Designing a nanobody against a Flavobacterium DUF4296 domain-containing protein

This site poses a problem of mixed chemistry. Its helices and loops set acidic side chains among aromatic rings and a few basic groups, so a binder has to satisfy charges and cover nonpolar surface within the same footprint. The target is a DUF4296 domain-containing protein from Flavobacterium, and the binder is a 125-residue nanobody. All structures and binding changes here are computed from predicted interfaces, and none is measured.

Target sequence: MKLKIVYILLLSFFSCQKNKHIQDNKANINSEEVITINQITTIKDTLAYNIRKKGDRDSYDELFYSMMESTKEESTDSVMVYSKIMAEKYHYEKAYFDYFQALCRKYNISYDYGDYSTLNLSKMDNTAKKKAIYWLNKMIKNNLITKQQYDSIKK

Starting nanobody: EVQLQASGGGFVQPGGSLRLSCAASGYTFGIYAIGWFRQAPGKEREFVSAIRWSGSSRTYYADSVKGRFTISRDNSKNTVYLQMNSLRAEDTATYYCAPAMVRDGVVEPQGSNYWGQGTQVTVSS

Backbone model:
């Protein structure tokens, strides 16, 4: 039982110190303390819609942090999907870096932030390496990294 | 080309307070979070606190500082603050701020090239 209840609801977000629901249920429906699996899926669907249809940067940032803090392998793939949309369709410069970070995480590649000379792609399989190089070249084309930075990467 | 500058250290008696600042300059795409780390002489560097750099201002604390330290962010100044209250002798260390990553509740630096000189905090009676 929850416990709780209630707020869930958009109205409770506007006045979280107040008390509420979209259609005020009985007291057995508490809201802000308990999130069910179905409600979690609904929240993700809303963020995904805002990203795909609106390019909403706040929704993307929230999903990015949620997925990158997770240990699930599928979360890394999801970051790559949404960061690609935000970078290419909506021109969010941060998302270019987010995609590359997620790609490195997927293939267990680490490097020092901002120091591409510490980045080594030579152990990636050929398909993964081509994907990394393709994306790095997009970052050069968009003036996000320099040719000198790219040339410092061991490939 | 990002620079992180830690400041605000000093000498303080047990029970006292200090506020550290971490000012970012340059441009910060790809920074995940800003973290405070500390290292006492002869000891390994350890995590203290972190805050997300973008999105919602989620915060993270080492157990040893929960309830005494508060991290915050002022985006208009590109600065992260660490308010340290109820300081103890064991808080004596050099404090560093650095780009950080968070995965499964574990906070790690995003690399090794930005530790700088840090700022000294000394808690002594």
């Amino acid at each position: 039982m929850k416990l709780k209840i209630v707020y869930i609801l958009l109205l409770s977000f506007f006045s979280c110190q107040k008390n509420k629901h979209i259609q005020d249920n009985k007291a057995n429906i508490n809201s802000e303390e308990v999130i069910t699996i179905n409600q979690i899926t609904t929240i993700k669907d809303t963020l995904a819609y805002n990203i795909r249809k609106k390019g909403d940067r706040d929704s993307y940032d929230e999903l990015f942090y949620s997925m990158m803090e997770s240990t699930k392998e599928e979360s890394t793939d999801s970051v790559m999907v949404y960061s690609k949309i935000m970078a290419e369709k909506y021109h969010y410069e941060k998302a270019y870096f987010d995609y590359f970070q997620a790609l490195c995480r997927k293939y267990n590649i680490s490097y020092d932030y901002g120091d591409y000379s510490t980045l080594n792609l030579s152990k990636m399989d050929n398909t993964a390496k081509k994907k990394a190089i393709y994306w790095l070249n997009k970052m050069i084309k968009n003036n996000l990294i320099t040719k000198q930075q790219y040339d410092s990467i061991k490939k | 080309e990002v620079q992180l500058q830690a400041s605000g250290g000093g000498f303080v008696q047990p029970g006292g307070s200090l506020r550290l600042s971490c000012a970012a300059s340059g441009y910060t795409f790809g920074i995940y979070a800003i973290g405070w780390f500390r290292q006492a002489p002869g000891k390994e560097r350890e995590f203290v606190s972190a805050i997300r750099w973008s999105g919602s201002s989620r915060t993270y604390y080492a157990d040893s500082v929960k309830g005494r330290f508060t991290i915050s962010r002022d985006n208009s100044k590109n600065t992260v603050y660490l308010q340290m209250n109820s300081l103890r002798a064991e808080d004596t260390a050099t404090y560093y701020c650095a780009p950080a990553m968070v995965r499964d509740g574990v906070v790690e630096p995003q690399g090794s090239n930005y530790w700088g000189q840090g700022t000294q905090v000394t808690v002594s009676s």

Residues are numbered sequentially along each chain, without an antibody numbering scheme. Every change is made in the binder, whose three variable loops are CDR1, CDR2 and CDR3. Each step modifies the running best, initially the starting nanobody, and is compared with it.

Step 1. Is binding stronger or weaker with R103Y in CDR3? Prediction: neither; about equal. Binder R103 lies against target T71 and R105, which brings two positive charges close together. Tyrosine touches the same residues without that charge. The lack of a gain suggests that the repulsion costs little, and the change is not kept.

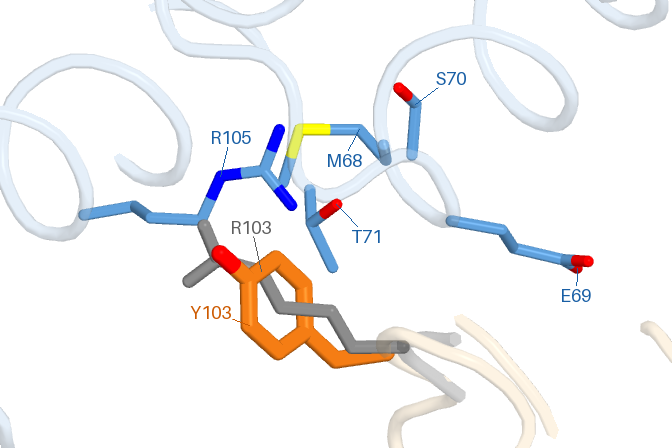
R103Y near target T71 and R105, with the old side chain in gray, the new one in orange and target residues in blue. In every panel, a dashed line is a polar contact in that particular model; the text follows the consensus of the predictions, so the two can differ.

Step 2. Are R52E in CDR2, with R103G and S112Y in CDR3, expected to enhance or reduce affinity? Prediction: reduce it greatly. Binder R52 originally forms salt bridges with target E62 and E69, R103 meets target T71 and R105, and binder S112 hydrogen-bonds to target D112. The variant has no reliable docked arrangement to inspect. Placing glutamate beside two glutamates is a plausible cause, but the three changes are not separated. None is kept.

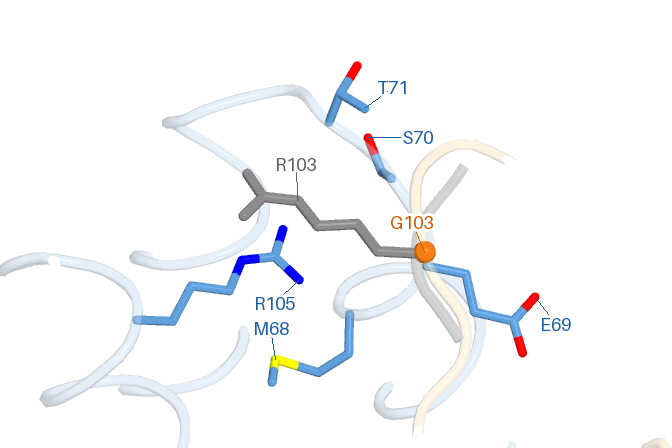
R103G near target T71 and R105, with the variant laid onto the earlier design's pose.

Step 3. How should R52K in CDR2 rank against the running best? Prediction: far below it. Lysine retains the positive charge, yet the model cannot place this binder with confidence. Arginine's broad, flat guanidinium group can reach both target E62 and E69 while the side chain rests on target Y65. Charge alone is apparently no substitute for that shape, and R52 stays.

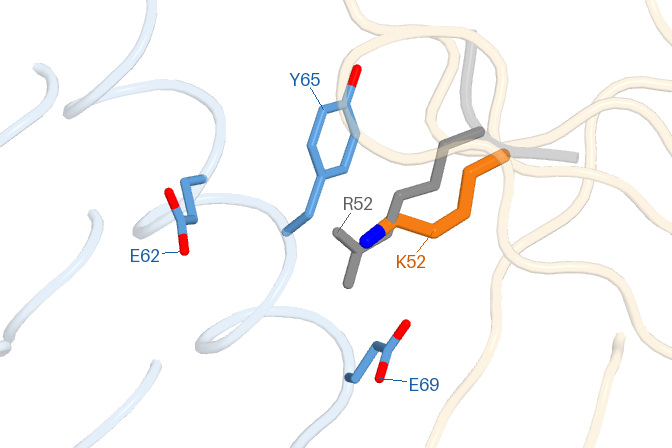
R52K with target E62, Y65 and E69.

Step 4. Does the CDR2 variant R52G bind more tightly than the running best? Prediction: no, it is much weaker. Glycine removes the side chain that bridges the target's glutamates and covers its Y65, and again no trustworthy complex emerges. Since nothing electrostatically hostile is introduced, the result suggests that arginine actively anchors the binder. The change is dropped.

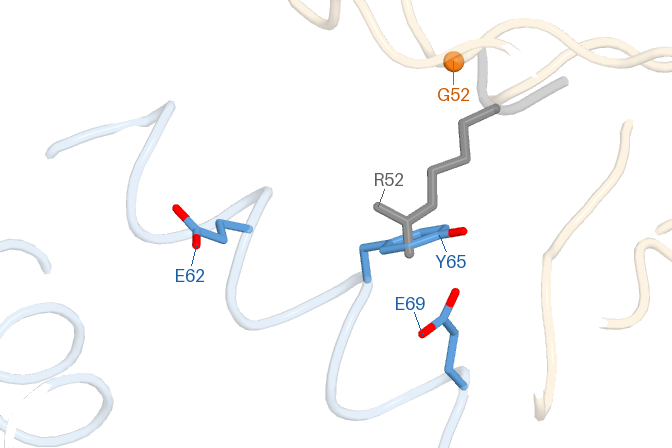
R52G with target E62, Y65 and E69.

Step 5. Does S54R in CDR2 leave affinity intact? Prediction: yes. Binder S54 hydrogen-bonds to target Y65 through both its side chain and a backbone link. Arginine preserves only the backbone link and reaches target K94, which binder F29 stops touching. The position seems to have room for a longer residue, but this exchange brings no net benefit and is not kept.

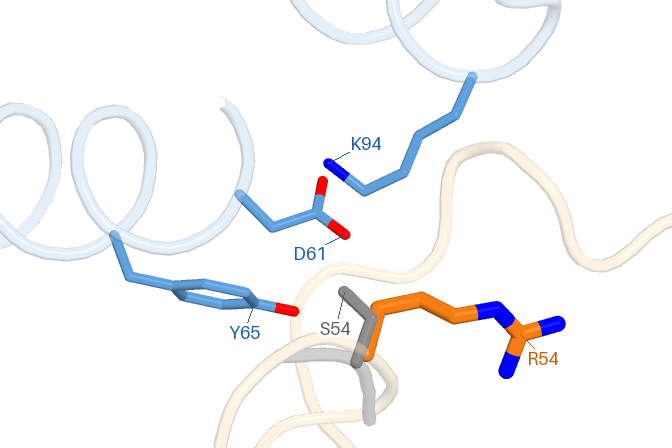
S54R with target D61, Y65 and K94.

Step 6. Is binding stronger or weaker with R52W, S54Y and S56H together in CDR2? Prediction: weaker. Binder W52 lies against target Y65 and E69 but cannot form salt bridges. Binder Y54 spreads over target Y65 and K94, while H56 touches target E62 without serine's hydrogen bond. Binder Y32 also loses its backbone hydrogen bond with Y65. The added ring contacts apparently fail to repay the lost polar bonds, though no single change can be blamed. The set is dropped.

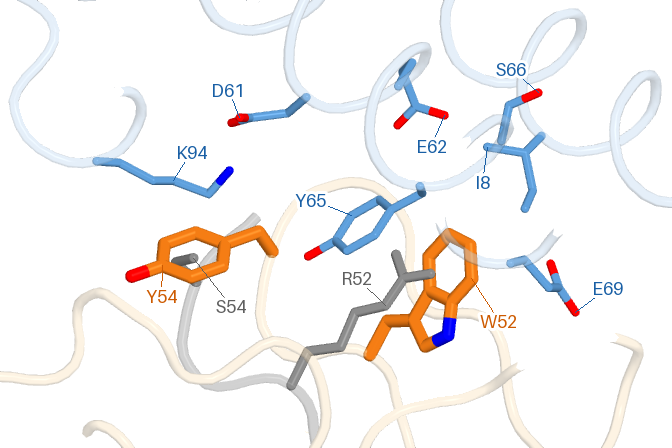
R52W and S54Y with target residues including E62, Y65, E69 and K94.

Step 7. Is G55D in CDR2 expected to enhance or reduce affinity? Prediction: reduce it. Binder G55 only grazes target D61, and aspartate finds no lasting partner. Nearby, binder R52 and S56 both lose their bonds to target E62. A new negative charge may be repelled by this acidic patch, or the loop may need glycine's backbone freedom. G55 stays.

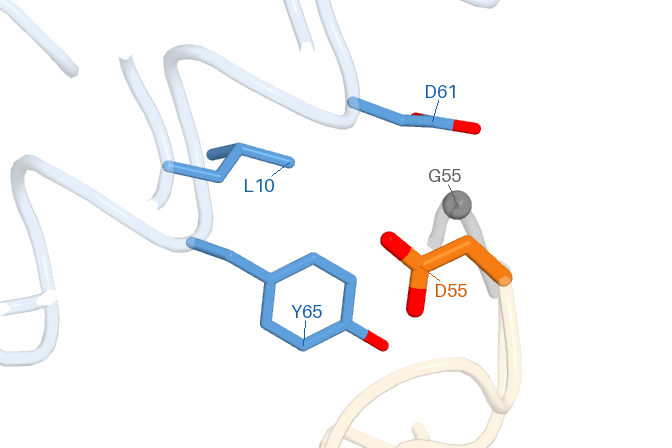
G55D with target L10, D61 and Y65.

Step 8. Where should S57P in CDR2 rank against the running best? Prediction: level with it. Neither serine nor proline makes a persistent contact with the target. Proline restricts the backbone, but the loop seems to tolerate this without profiting from it. The change is not kept.

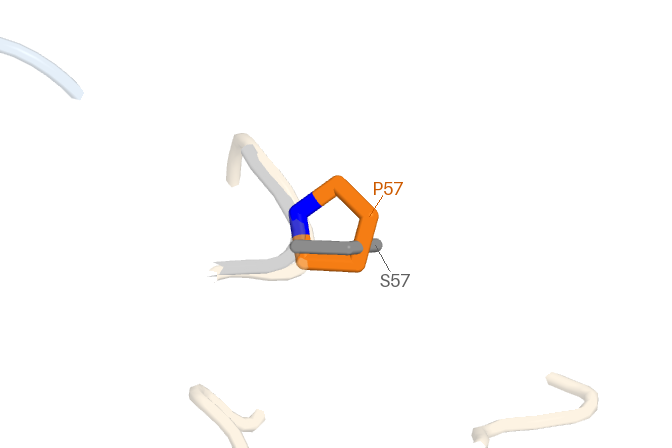
S57P, with no target residue close enough to be drawn.

Step 9. Does combining F29S in CDR1 with Q110V and S112T in CDR3 tighten binding? Prediction: no, it is essentially unchanged. Binder S29 still touches target E93 and F97 and gains a hydrogen bond to E93, but gives up target K94. Its backbone link to target Y113 disappears, while binder I31 makes one. Binder V110 loses glutamine's backbone pairing with Y113, and T112 preserves the bonds to target D112. Gains and losses may cancel, and none of the changes is kept.

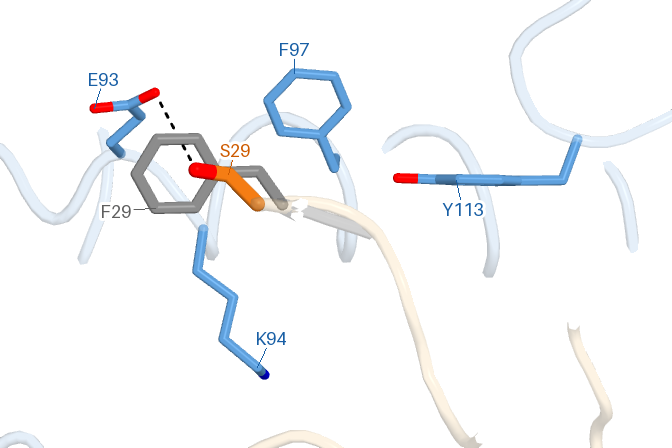
F29S with target E93, K94, F97 and Y113.

Step 10. Does R52Y in CDR2 leave affinity intact? Prediction: no, affinity drops. Tyrosine covers target Y65 and hydrogen-bonds to target E69, but arginine's salt bridges are gone. Binder R58 picks up target E62, while binder Y32 and S56 lose hydrogen bonds to Y65 and E62, respectively. The penalty is milder than with lysine or glycine, perhaps because a flat ring reproduces part of arginine's packing. R52 is retained.

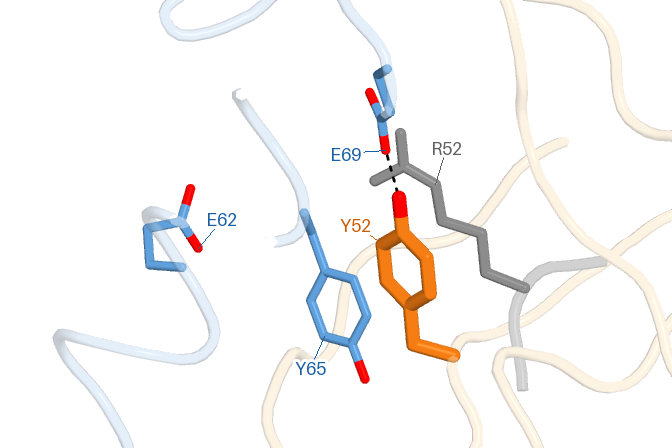
R52Y with target E62, Y65 and E69.

Step 11. Is binding stronger or weaker with S56N in CDR2 plus Q110E and S112D in CDR3? Prediction: neither; about equal. Binder N56 maintains the hydrogen bond to target E62. Binder E110 trades backbone pairing with target Y113 for a hydrogen bond to target Q101. The binder's new D112 holds the target's D112 only through a backbone link. These polar contacts seem fairly interchangeable, at least as a set, and the running best stays as it is.

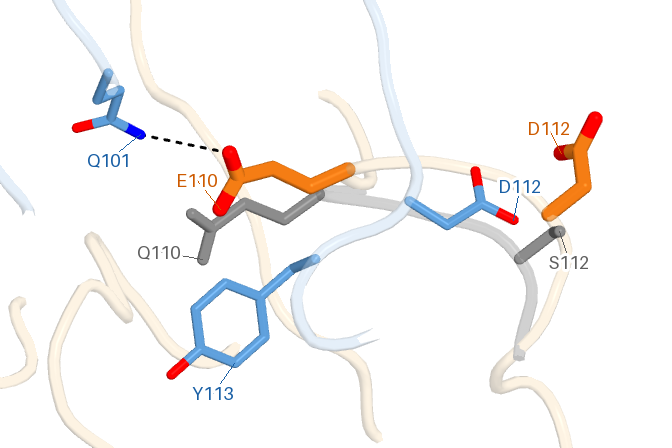
Q110E and S112D with target Q101, D112 and Y113.

Step 12. Is F29L in CDR1 expected to enhance or reduce affinity? Prediction: enhance it. Like phenylalanine, leucine rests against target E93, K94 and F97 and keeps the backbone link to target Y113. Binder S54 now touches K94 as well. A smaller side chain may settle more comfortably here, although the nearly identical contacts do not explain the gain. The L29 variant becomes the running best.

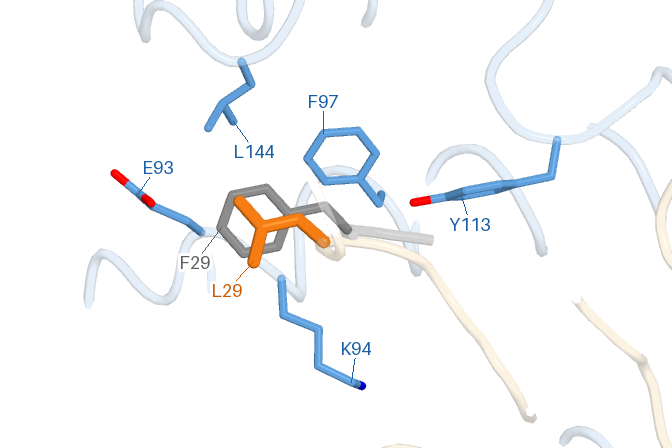
F29L with target E93, K94, F97 and Y113, the old binder laid onto the new pose.

Step 13. How should L29P in CDR1 rank against the running best? Prediction: level with it. Proline keeps the contact with target F97 but lets go of target E93, K94 and Y113. Meanwhile, binder Y27 gains a hydrogen bond to E93, which may compensate. A compact residue against F97 appears sufficient. L29 stays in the running best.

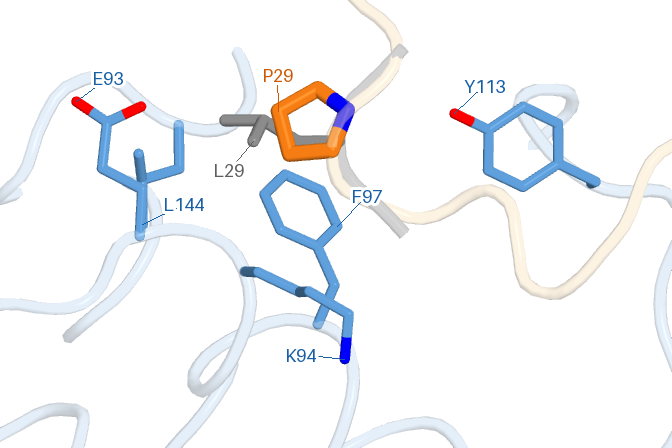
L29P with target E93, K94, F97 and Y113.

Step 14. Does the CDR3 variant P99L bind more tightly than the running best? Prediction: yes, it does. Both proline and leucine press against target Y113, but the surrounding bonds shift. Binder Y27 and G30 gain backbone links to Y113 as L29 and Q110 lose theirs. Binder Y114 reaches target D112, and L29 leaves target K94. Leucine's longer, flexible side chain may seat the target's ring better and help CDR1 close around it. P99L is carried forward.

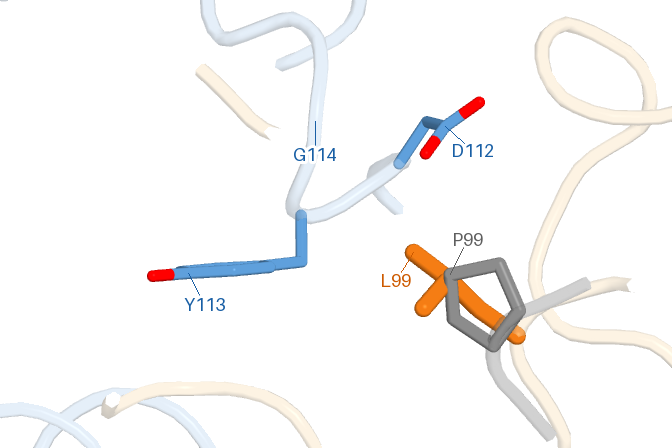
P99L with target D112, Y113 and G114.

Step 15. Do L29P in CDR1, S54F in CDR2 and R103Y in CDR3 leave affinity where it is? Prediction: no, it increases. Binder P29 stays on target F97, and Y27 gains a hydrogen bond to target E93. Binder F54 meets target Y65 and K94 as serine does, but offers more nonpolar surface. Binder Y103 retains target T71 and R105, shedding the like charge and a hydrogen bond to the target S70 backbone. L29P and R103Y are each neutral alone in earlier designs, which makes S54F a tempting explanation, but it is not tested alone. All three are carried forward.

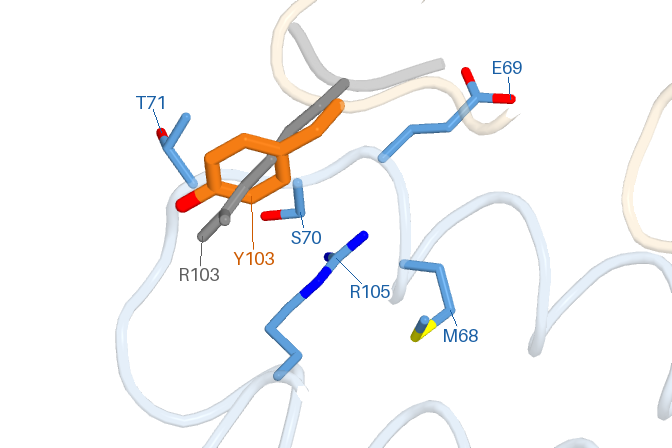
R103Y with target E69, S70, T71 and R105.

Step 16. Is binding stronger or weaker with Y27H and Y32F in CDR1 plus Y103I in CDR3? Prediction: weaker. Binder H27 keeps target F97 and adds a side-chain hydrogen bond to target Y113, but loses target E93 and L144. Binder F32 preserves the packing against target F64, Y65 and M68. Binder I103 only brushes target T71 and R105, where tyrosine lies firmly. Reduced coverage at positions 27 and 103 is a plausible cause, though the contributions cannot be separated. The set is dropped.

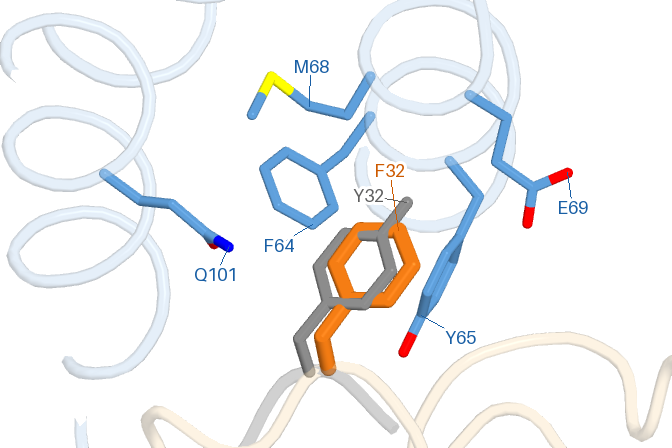
Y32F with target F64, Y65, M68 and E69.

The best design overall comes from step 15. It differs from the start by F29P, S54F, P99L and R103Y, and is predicted to bind far better, with a confidently modelled interface.

Final nanobody: EVQLQASGGGFVQPGGSLRLSCAASGYTPGIYAIGWFRQAPGKEREFVSAIRWFGSSRTYYADSVKGRFTISRDNSKNTVYLQMNSLRAEDTATYYCALAMVYDGVVEPQGSNYWGQGTQVTVSS

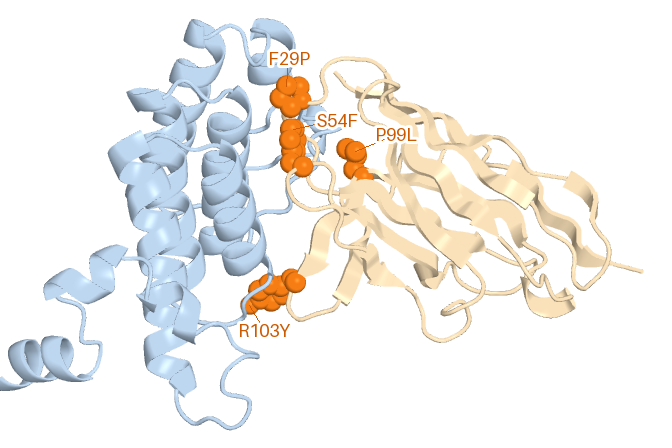
The whole final complex, with the target in pale blue, the binder in pale orange and side chains that differ from the start as orange spheres.

What does this target want from a binder? The predictions most clearly favor arginine at binder position 52, spanning target E62 and E69 and resting on Y65. Around it, the best design keeps glycine at 55, a hydrogen-bonding residue at 56 for E62, and an aromatic ring at 32 against target F64, Y65 and M68.

On the other side of the site, the predictions favor leucine over proline at binder position 99 against target Y113, and compact leucine or proline at 29 against target F97. Binder F54 and Y103 belong to the best combination, and Y27 links target E93, F97 and L144, but their individual value is less certain. Binder positions 57, 110 and 112 accept some variation without a predicted gain.

The predictions argue against replacing binder R52, even with lysine, against aspartate at 55 beside the target's acidic patch, and against changing the tyrosines at 27, 32 and 103 together.